Side-chain changes in a minibinder against an actinomycete thioesterase

The target, a thioesterase from Actinomycetes: MSKIFRKSFEVRWDDVDLNGHLRSTRYLEYASTARLSFLTEAGWDIRALHKGGFAVVLLSEEVRYLRELFFAEQLSVSCEVVGLSTDGSRWRIRHAVSREDGGQAAVIRSLGACIDVQARKITAPLPGLRAALEAARSDVCEVIASRP

The starting 63-residue minibinder: MSDYEHYVVMLSSFDYDSDDEYIAEFKKIVAKAKKEYPDAKAASISPDDDGNLYFELYVKKKR

Here is the predicted structure of the unmutated complex.
Amino acid sequence: MSKIFRKSFEVRWDDVDLNGHLRSTRYLEYASTARLSFLTEAGWDIRALHKGGFAVVLLSEEVRYLRELFFAEQLSVSCEVVGLSTDGSRWRIRHAVSREDGGQAAVIRSLGACIDVQARKITAPLPGLRAALEAARSDVCEVIASRP
Amino acid sequence: MSDYEHYVVMLSSFDYDSDDEYIAEFKKIVAKAKKEYPDAKAASISPDDDGNLYFELYVKKKR
């Protein structure tokens, strides 16, 4: 059983609205940071990717906001690979945004892909990214479509 | 609205050959969500600055 990647955050003053509640967009920003951290720890190098003319993009994102988070509250965001296309060009990551007490504040599902920036096309992922995603597959990982 | 959870879906237009294909896929997402959450309230559709479509609704919390 693989350990699920998690990254910890603290809700900052700049992240809250006038009522002291974490703004909905910030949940997604924490998830993006967790996702990049996850890929980086797996050996993916975003700077090398960009120098080579490639980028990682979101093709879709699904969010359920379950509970408010408040200024200075501690939280964690998980990364669980729950979908991978047969050619590895597309992947789905589930994020659980968890409070310190273990309660879920949000659940996020992102569909990502690697693109050739100049060609503006989805590309087969670089071998290191493919390997990192495969190594991190959860027990519930499904095969997803390579093209719509 | 403490009894409701907020549900949001975004679909990027990037990987579609035509607007018709993109809209058709977005409509499937909306239909699936409405079927899954038949008691949901306050459904809306809006674009972002890049033209990506968002679908939002509020789902009644389980007791």
């Amino acid at each position: 059983m693989s350990k699920i990647f998690r990254k910890s955050f603290e809700v900052r003053w700049d992240d809250v609205d006038l009522n002291g509640h974490l703004r909905s967009t910030r949940y997604l920003e924490y998830a993006s940071t967790a996702r990049l951290s996850f890929l980086t720890e797996a050996g993916w190098d975003i700077r090398a990717l960009h120098k080579g003319g490639f980028a990682v993009v979101l093709l879709s994102e699904e969010v359920r906001y379950l509970r408010e988070l408040f200024f200075a509250e501690q939280l964690s965001v998980s990364c669980e690979v729950v979908g991978l296309s047969t050619d590895g060009s597309r992947w789905r990551i589930r994020h659980a945004v968890s409070r310190e007490d273990g309660g879920q504040a949000a659940v996020i599902r992102s569909l990502g892909a690697c693109i050739d920036v100049q060609a503006r096309k989805i590309t087969a992922p670089l071998p290191g990214l493919r390997a990192a995603l495969e190594a991190a597959r959860s027990d519930v990982c499904e095969v997803i479509a390579s093209r719509p | 609205m403490s009894d409701y959870e907020h549900y949001v879906v975004m679909l990027s237009s990037f990987d579609y050959d035509s607007d018709d294909e993109y809209i058709a896929e977005f409509k499937k997402i909306v239909a699936k969500a409405k079927k899954e959450y038949p008691d949901a309230k306050a459904a809306s559709i809006s674009p972002d600055d890049d033209g990506n479509l968002y679908f939002e609704l509020y789902v009644k919390k389980k007791r």

The site centered on a target strand running from Val57 to Tyr65. The binder's first strand lay alongside it, with binder His6, Val8, Met10 and Ser12 making backbone hydrogen bonds to target Tyr65, Val63, Glu61 and Leu59, respectively. At one end, binder Glu5 and Tyr37 met target Arg64. At the other, binder loop residues Phe14 and Asp15 reached target Ile115, Arg120, Ile122 and Arg90. All structures and binding outcomes here were computed, not measured. Every change named is in the binder, and each mutant was built on the best design so far, the working design.

With S2K and V8Q included, the binder was predicted to outbind the starting design. Binder Gln8 kept the backbone bond to target Val63, and its side chain now rested on Val63 instead of Tyr65. Position 2 had no steady target contact either way, so Gln8 was the likelier cause, although the two were not tested apart. This mutant became the working design.

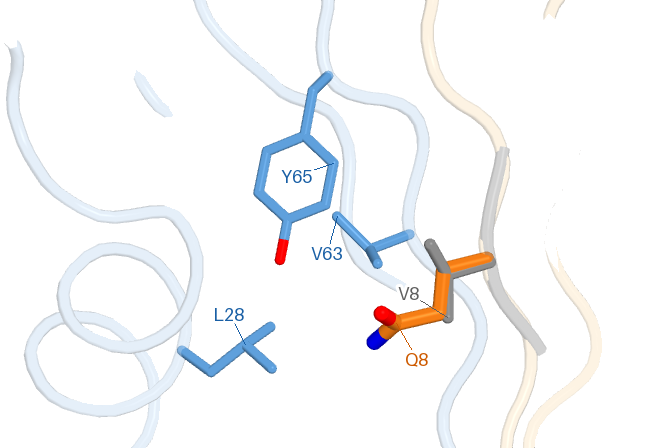
V8Q near target Leu28, Val63 and Tyr65, with the old side chain gray, the new one orange and target residues blue. These views use one predicted model apiece and draw its polar contacts as dashes; a bond that most other predictions lack is treated as absent in the text.

The next mutant modeled D15E and D49G, which appeared to leave binding about the same. Binder Glu15 preserved the salt bridge to target Arg90 and, being longer, reached Leu59 and Pro148 as well as Ile122. Binder Val9, however, lost contact with target Glu62, and position 49 stayed off the interface. Neither change was kept.

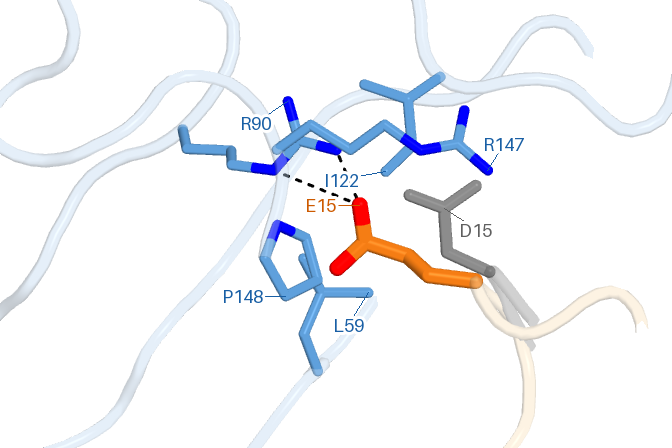
D15E with target Leu59, Arg90, Ile122 and Pro148.

Following M1K, K2Q, S12D and D15Q, the complex showed severely impaired predicted binding. Neutral Gln15 gave up the salt bridge to target Arg90, while binder Asp12 kept serine's contacts with target Leu59 but put a charge beside that hydrophobic residue. Either could have been costly. The two N-terminal changes added only a glancing contact with target Glu68. The mutant was dropped.

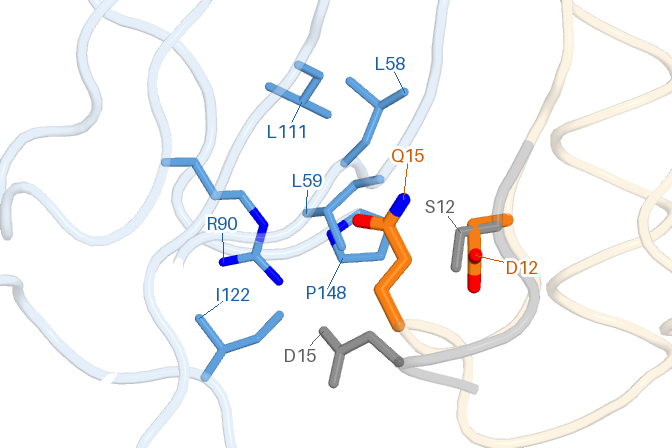
D15Q and S12D around target Leu58, Leu59 and Arg90.

H6L and K62E in the binder left computed binding essentially as it was. Leu6 made the same backbone bond and packing against target Tyr65 as histidine, suggesting that the imidazole ring was dispensable. Binder Glu62 made no steady contact, and target Arg64 traded a hydrogen bond with binder Tyr37 for one with the backbone of binder Lys60. The working design stayed.

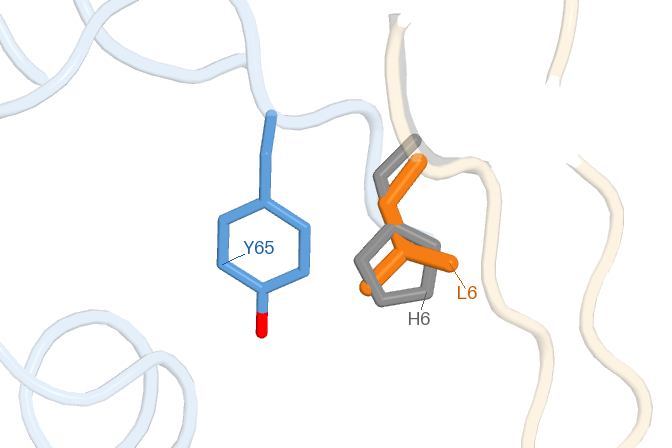
H6L beside target Tyr65.

Relative to the working design, E5T and V9T made a poorer predicted binder. Binder Glu5 had packed against target Leu66, but the shorter threonine only grazed Leu66 and Tyr65. Thr9 gained a hydrogen bond to the backbone of target Glu61 while losing valine's packing on target Glu62. The new bond apparently did not repay the lost packing, and the pair was discarded.

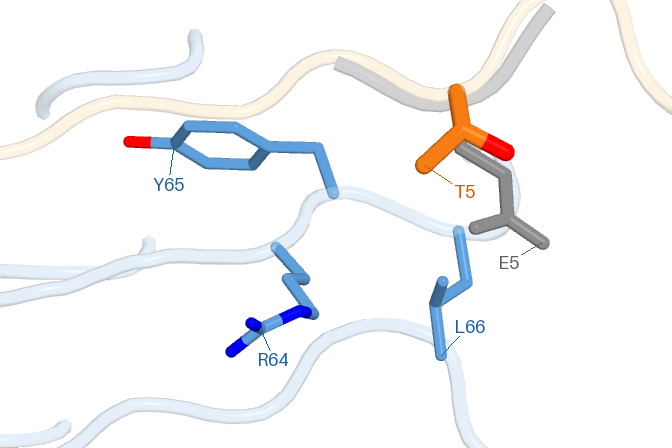
E5T near target Arg64, Tyr65 and Leu66.

Carrying Y7V, Q8I, L11M and F14L, the binder was expected to fall far short of the working design. It had no reliable placement on the target, so new contacts could not be read. Binder Tyr7 had hydrogen-bonded to target Glu62, which a valine side chain cannot do, and Phe14 had laid its ring against target Ile115 and Arg120. With Gln8 and Leu11 also replaced, no single cause stood out. Nothing was retained.

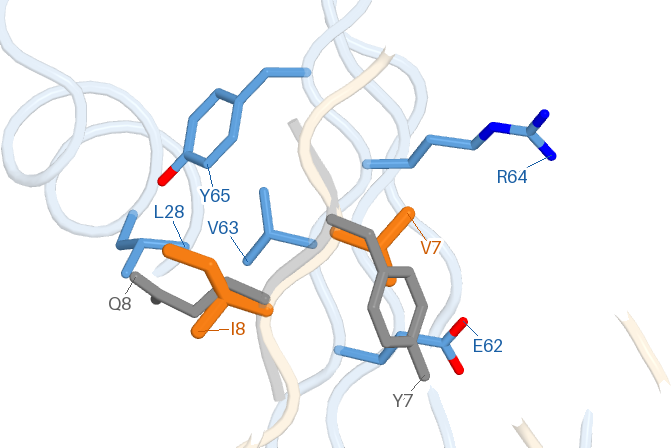
Q8I and Y7V with target Glu62, Val63, Arg64 and Tyr65.

Modeling V9A, L11H and F14Y gave a large apparent loss of binding, again without a trustworthy pose. Alanine shortened the side chain that had touched target Glu62, histidine made binder position 11 more polar near target Leu59 and Ser60, and tyrosine added a hydroxyl to the ring beside target Ile115. Any of these might have contributed, and all were set aside.

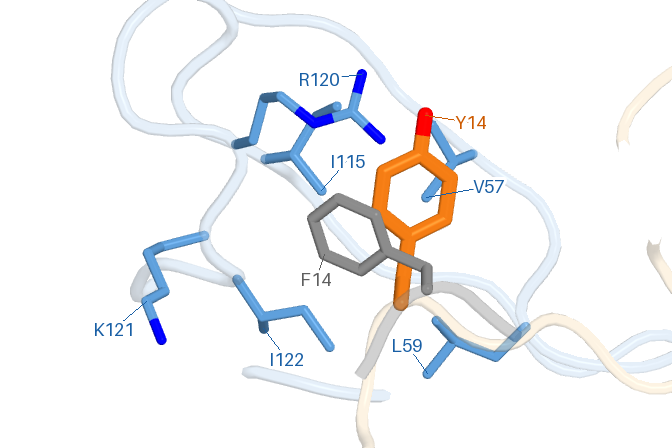
F14Y among target Val57, Leu59, Ile115, Arg120 and Ile122.

After H6Y, Y7F and M10S, the complex showed much weaker predicted binding. Binder Tyr6 reproduced the contacts with target Tyr65. Phe7 packed on target Glu62 and Arg64 but had no hydroxyl to bond with Glu62. Ser10 held the backbone bond to target Glu61 but lost methionine's packing on Leu58 and Ser60. Since the backbone pairing survived, the lost side-chain contacts were the likely problem. The working design was unchanged.

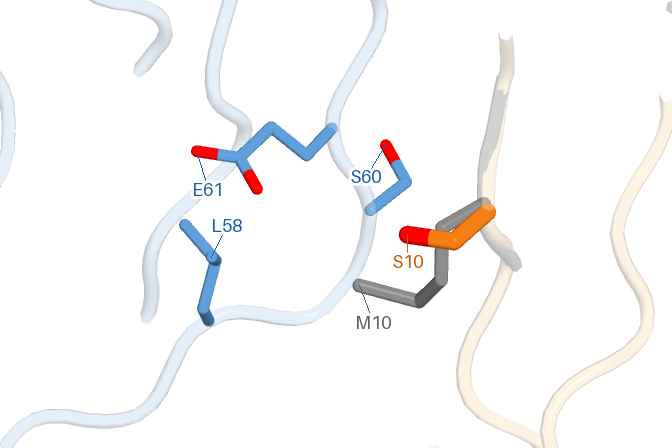
M10S beside target Leu58, Ser60 and Glu61.

F14I, D15T and Y37F together left modeled binding roughly level. Binder Ile14 still touched target Ile115 but no longer Arg120, Thr15 kept target Ile122 but lost the Arg90 salt bridge, and Phe37 leaned on target Arg64 without a hydrogen bond. Those polar contacts thus seemed optional, which made the lost bridge a weaker explanation for the earlier mutant containing D15Q. These changes were not adopted.

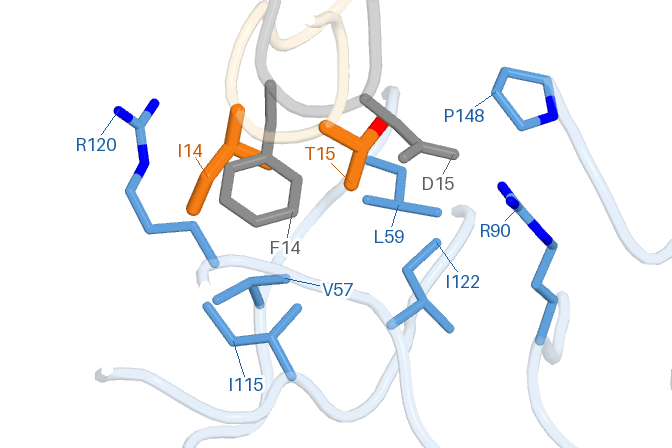
F14I and D15T near target Arg90, Ile115, Arg120 and Ile122.

Compared with the working design, D15E, E25A, L57M and K62E made a better predicted binder. Binder Glu15 bridged to target Arg90 and added packing on Leu59. Binder Glu62 now formed a salt bridge with target Arg64, as binder Tyr37 lost its hydrogen bond there. Ala25 and Met57 of the binder had no steady target contact. D15E and K62E had each appeared in a neutral mutant, so the gain may have depended on combining them or on indirect effects of the other two. All four were carried forward.

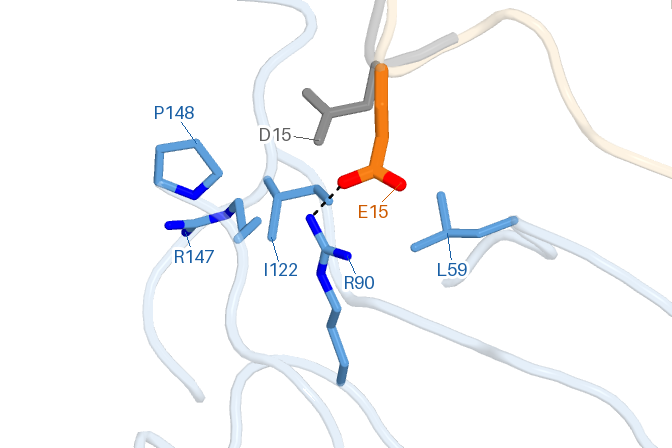
D15E alongside target Leu59, Arg90 and Ile122.

With D3G, A43P and Y54W in place, the binder was predicted to outperform the working design. Binder Trp54, on the third strand, reached Leu28 on a target helix, where tyrosine had made no steady contact. A large indole suits such a hydrophobic partner. Binder Gln8 also gained a hydrogen bond and packing with target Tyr65. Gly3 and Pro43 stayed off the interface, though they could have altered the binder's loops. This became the working design.

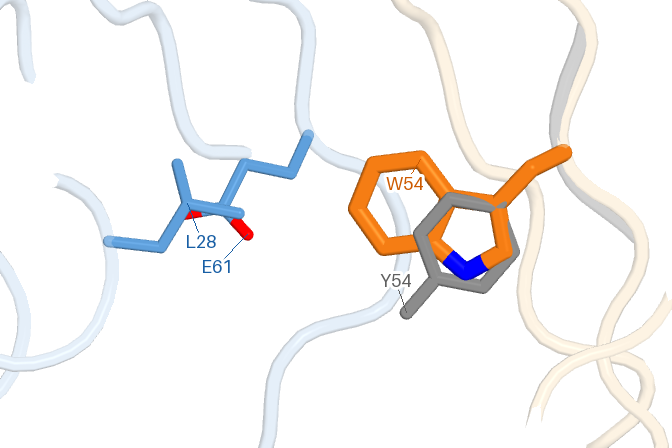
Y54W with target Leu28 and Glu61.

The pair modeled next was E5W and F14W, and it appeared to enhance binding. Binder Trp5 replaced a salt bridge to target Arg64 with packing against it and still touched Leu66. Trp14 kept target Ile115, Arg120 and Ile122, let go of Lys121, and spread onto Val57 and Leu59. Binder Ser12 gained hydrogen bonds to the backbone of target Leu58 and Leu59, while Glu15 slipped off target Ile122. Broader hydrophobic coverage plausibly explained the gain, though neither tryptophan was tested alone. Both were kept.

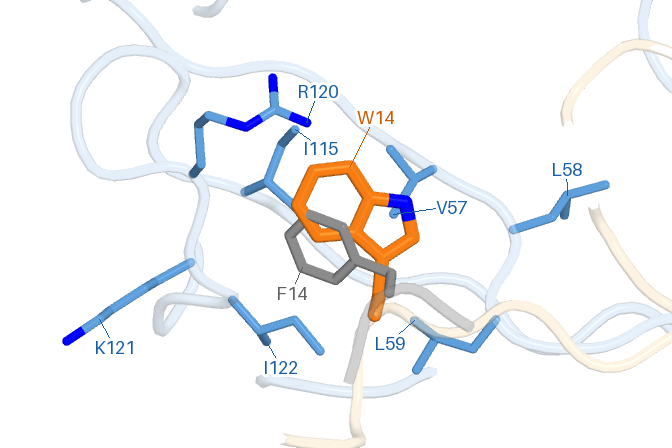
F14W among target Val57, Leu59, Ile115, Arg120 and Ile122.

Following E15Q and Y37W, predicted binding was about unchanged. Binder Gln15 stayed on target Leu59, added Pro148, and replaced the Arg90 salt bridge with a hydrogen bond. Trp37 packed against target Arg64, where tyrosine had by now regained its hydrogen bond. This again suggested that position 15 did not need a charge. The working design stood.

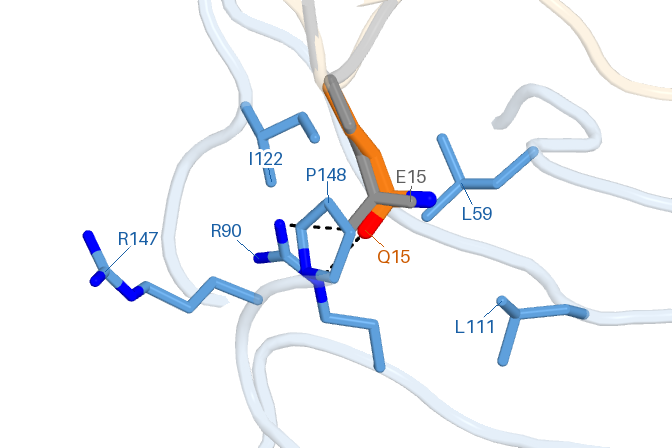
E15Q near target Leu59, Arg90 and Pro148.

Y7R and K61E in the binder sharply weakened computed binding. Arg7 formed a salt bridge with target Glu62, attractive on paper, but tyrosine's ring packing was gone. Binder Met10 also lost a backbone hydrogen bond to target Ser60, and binder position 61 lost a faint contact with target Leu66. Charge pairing seemed a poor substitute for tyrosine, although K61E may have shared the blame. Neither was kept.

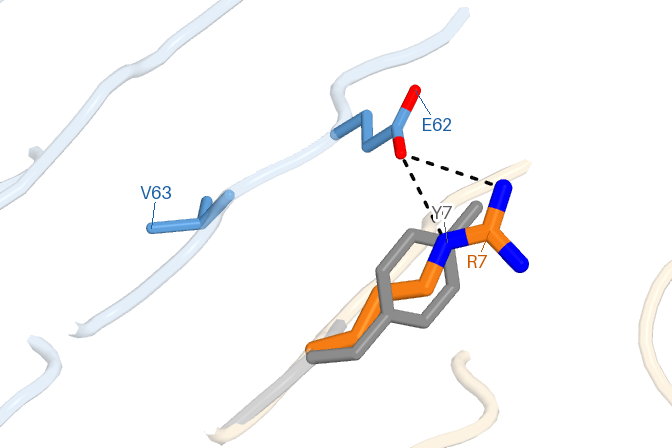
Y7R beside target Glu62 and Val63.

Relative to the working design, Y7D and E15D made a far poorer predicted binder, with no dependable pose. Binder Asp7 removed the ring and introduced a negative charge at the position facing target Glu62, where repulsion would be expected. Aspartate at position 15 had been compatible with earlier complexes, so Y7D was the stronger suspect. The pair was dropped.

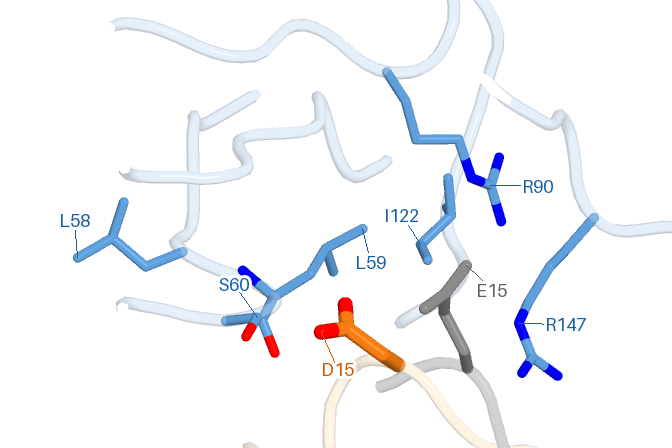
E15D near target Leu59, Arg90 and Ile122, with the mutant laid onto the working design's pose.

With V9N, E15W, Y16E and W54Y included, the binder was expected to trail the working design by a wide margin. Tyr54 no longer reached target Leu28. Bulky Trp15 packed on target Leu59 and Leu111 in place of bridging to Arg90, and may have crowded its neighbors: binder Trp14 came off target Val57 and Leu59, and Ser12 lost a hydrogen bond to Leu59. Binder Asn9 still touched target Glu62, and Glu16 had no steady contact. None went forward.

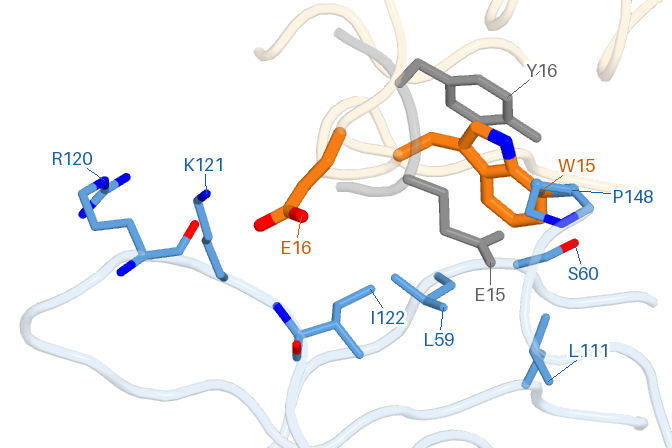
E15W and Y16E around target Leu59, Leu111, Arg120 and Ile122.

Modeled together, H6N, Q8D, Y37H and K61S appeared to impair binding severely, leaving no credible pose. Binder His6 and Gln8 had both packed on target Tyr65, and shorter asparagine and aspartate may have covered that ring poorly. Binder positions 37 and 61, near target Arg64 and Leu66, changed too, so the cause remained uncertain. The mutant was discarded.

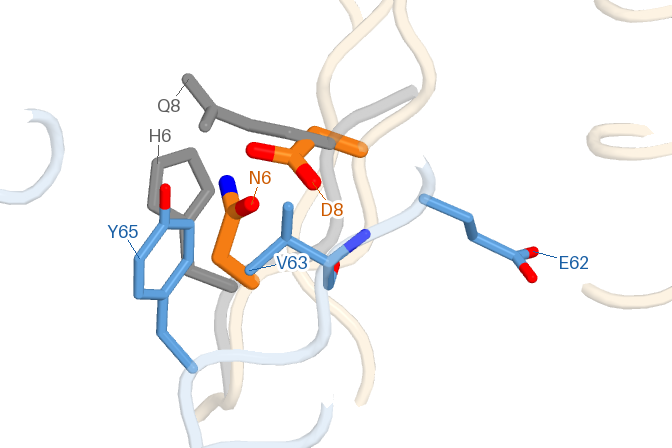
Q8D and H6N near target Glu62, Val63 and Tyr65, with the mutant laid onto the working design's pose.

The best design overall was the one reached with E5W and F14W. It had a confidently modeled interface and was predicted to bind far better than the start.

Its sequence: MKGYWHYQVMLSSWEYDSDDEYIAAFKKIVAKAKKEYPDAKAPSISPDDDGNLWFEMYVKKER

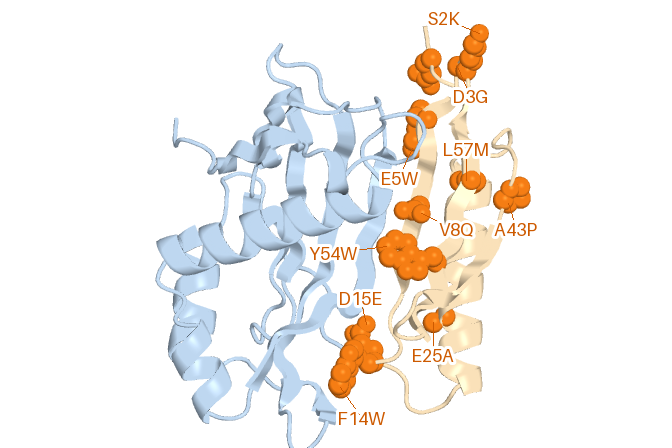
The final complex, with the target pale blue, the binder pale orange and side chains that differ from the start as orange spheres.

The predictions favored a binder strand paired with target Leu59 through Tyr65, with large hydrophobic side chains around it. That meant tryptophan at binder position 14 for the Val57, Leu59, Ile115 and Ile122 patch, at position 5 for Arg64 and Leu66, and at position 54 for Leu28. Along the strand, they favored Tyr7 for both packing and hydrogen bonding with target Glu62, Gln8 against target Tyr65, and retaining Val9, Met10 and Ser12. Binder positions 6, 15 and 37 were more forgiving, accepting leucine, glutamine and other large aromatics, respectively.

The main things to avoid were replacing Tyr7, shrinking the strand's packing side chains, and probably putting aspartate at position 12 or bulk at position 15. Every mutant that altered Tyr7 or Val9 fared worse, though always with other changes present. Overall, the predictions favored preserving close packing over trading it for a new salt bridge or hydrogen bond.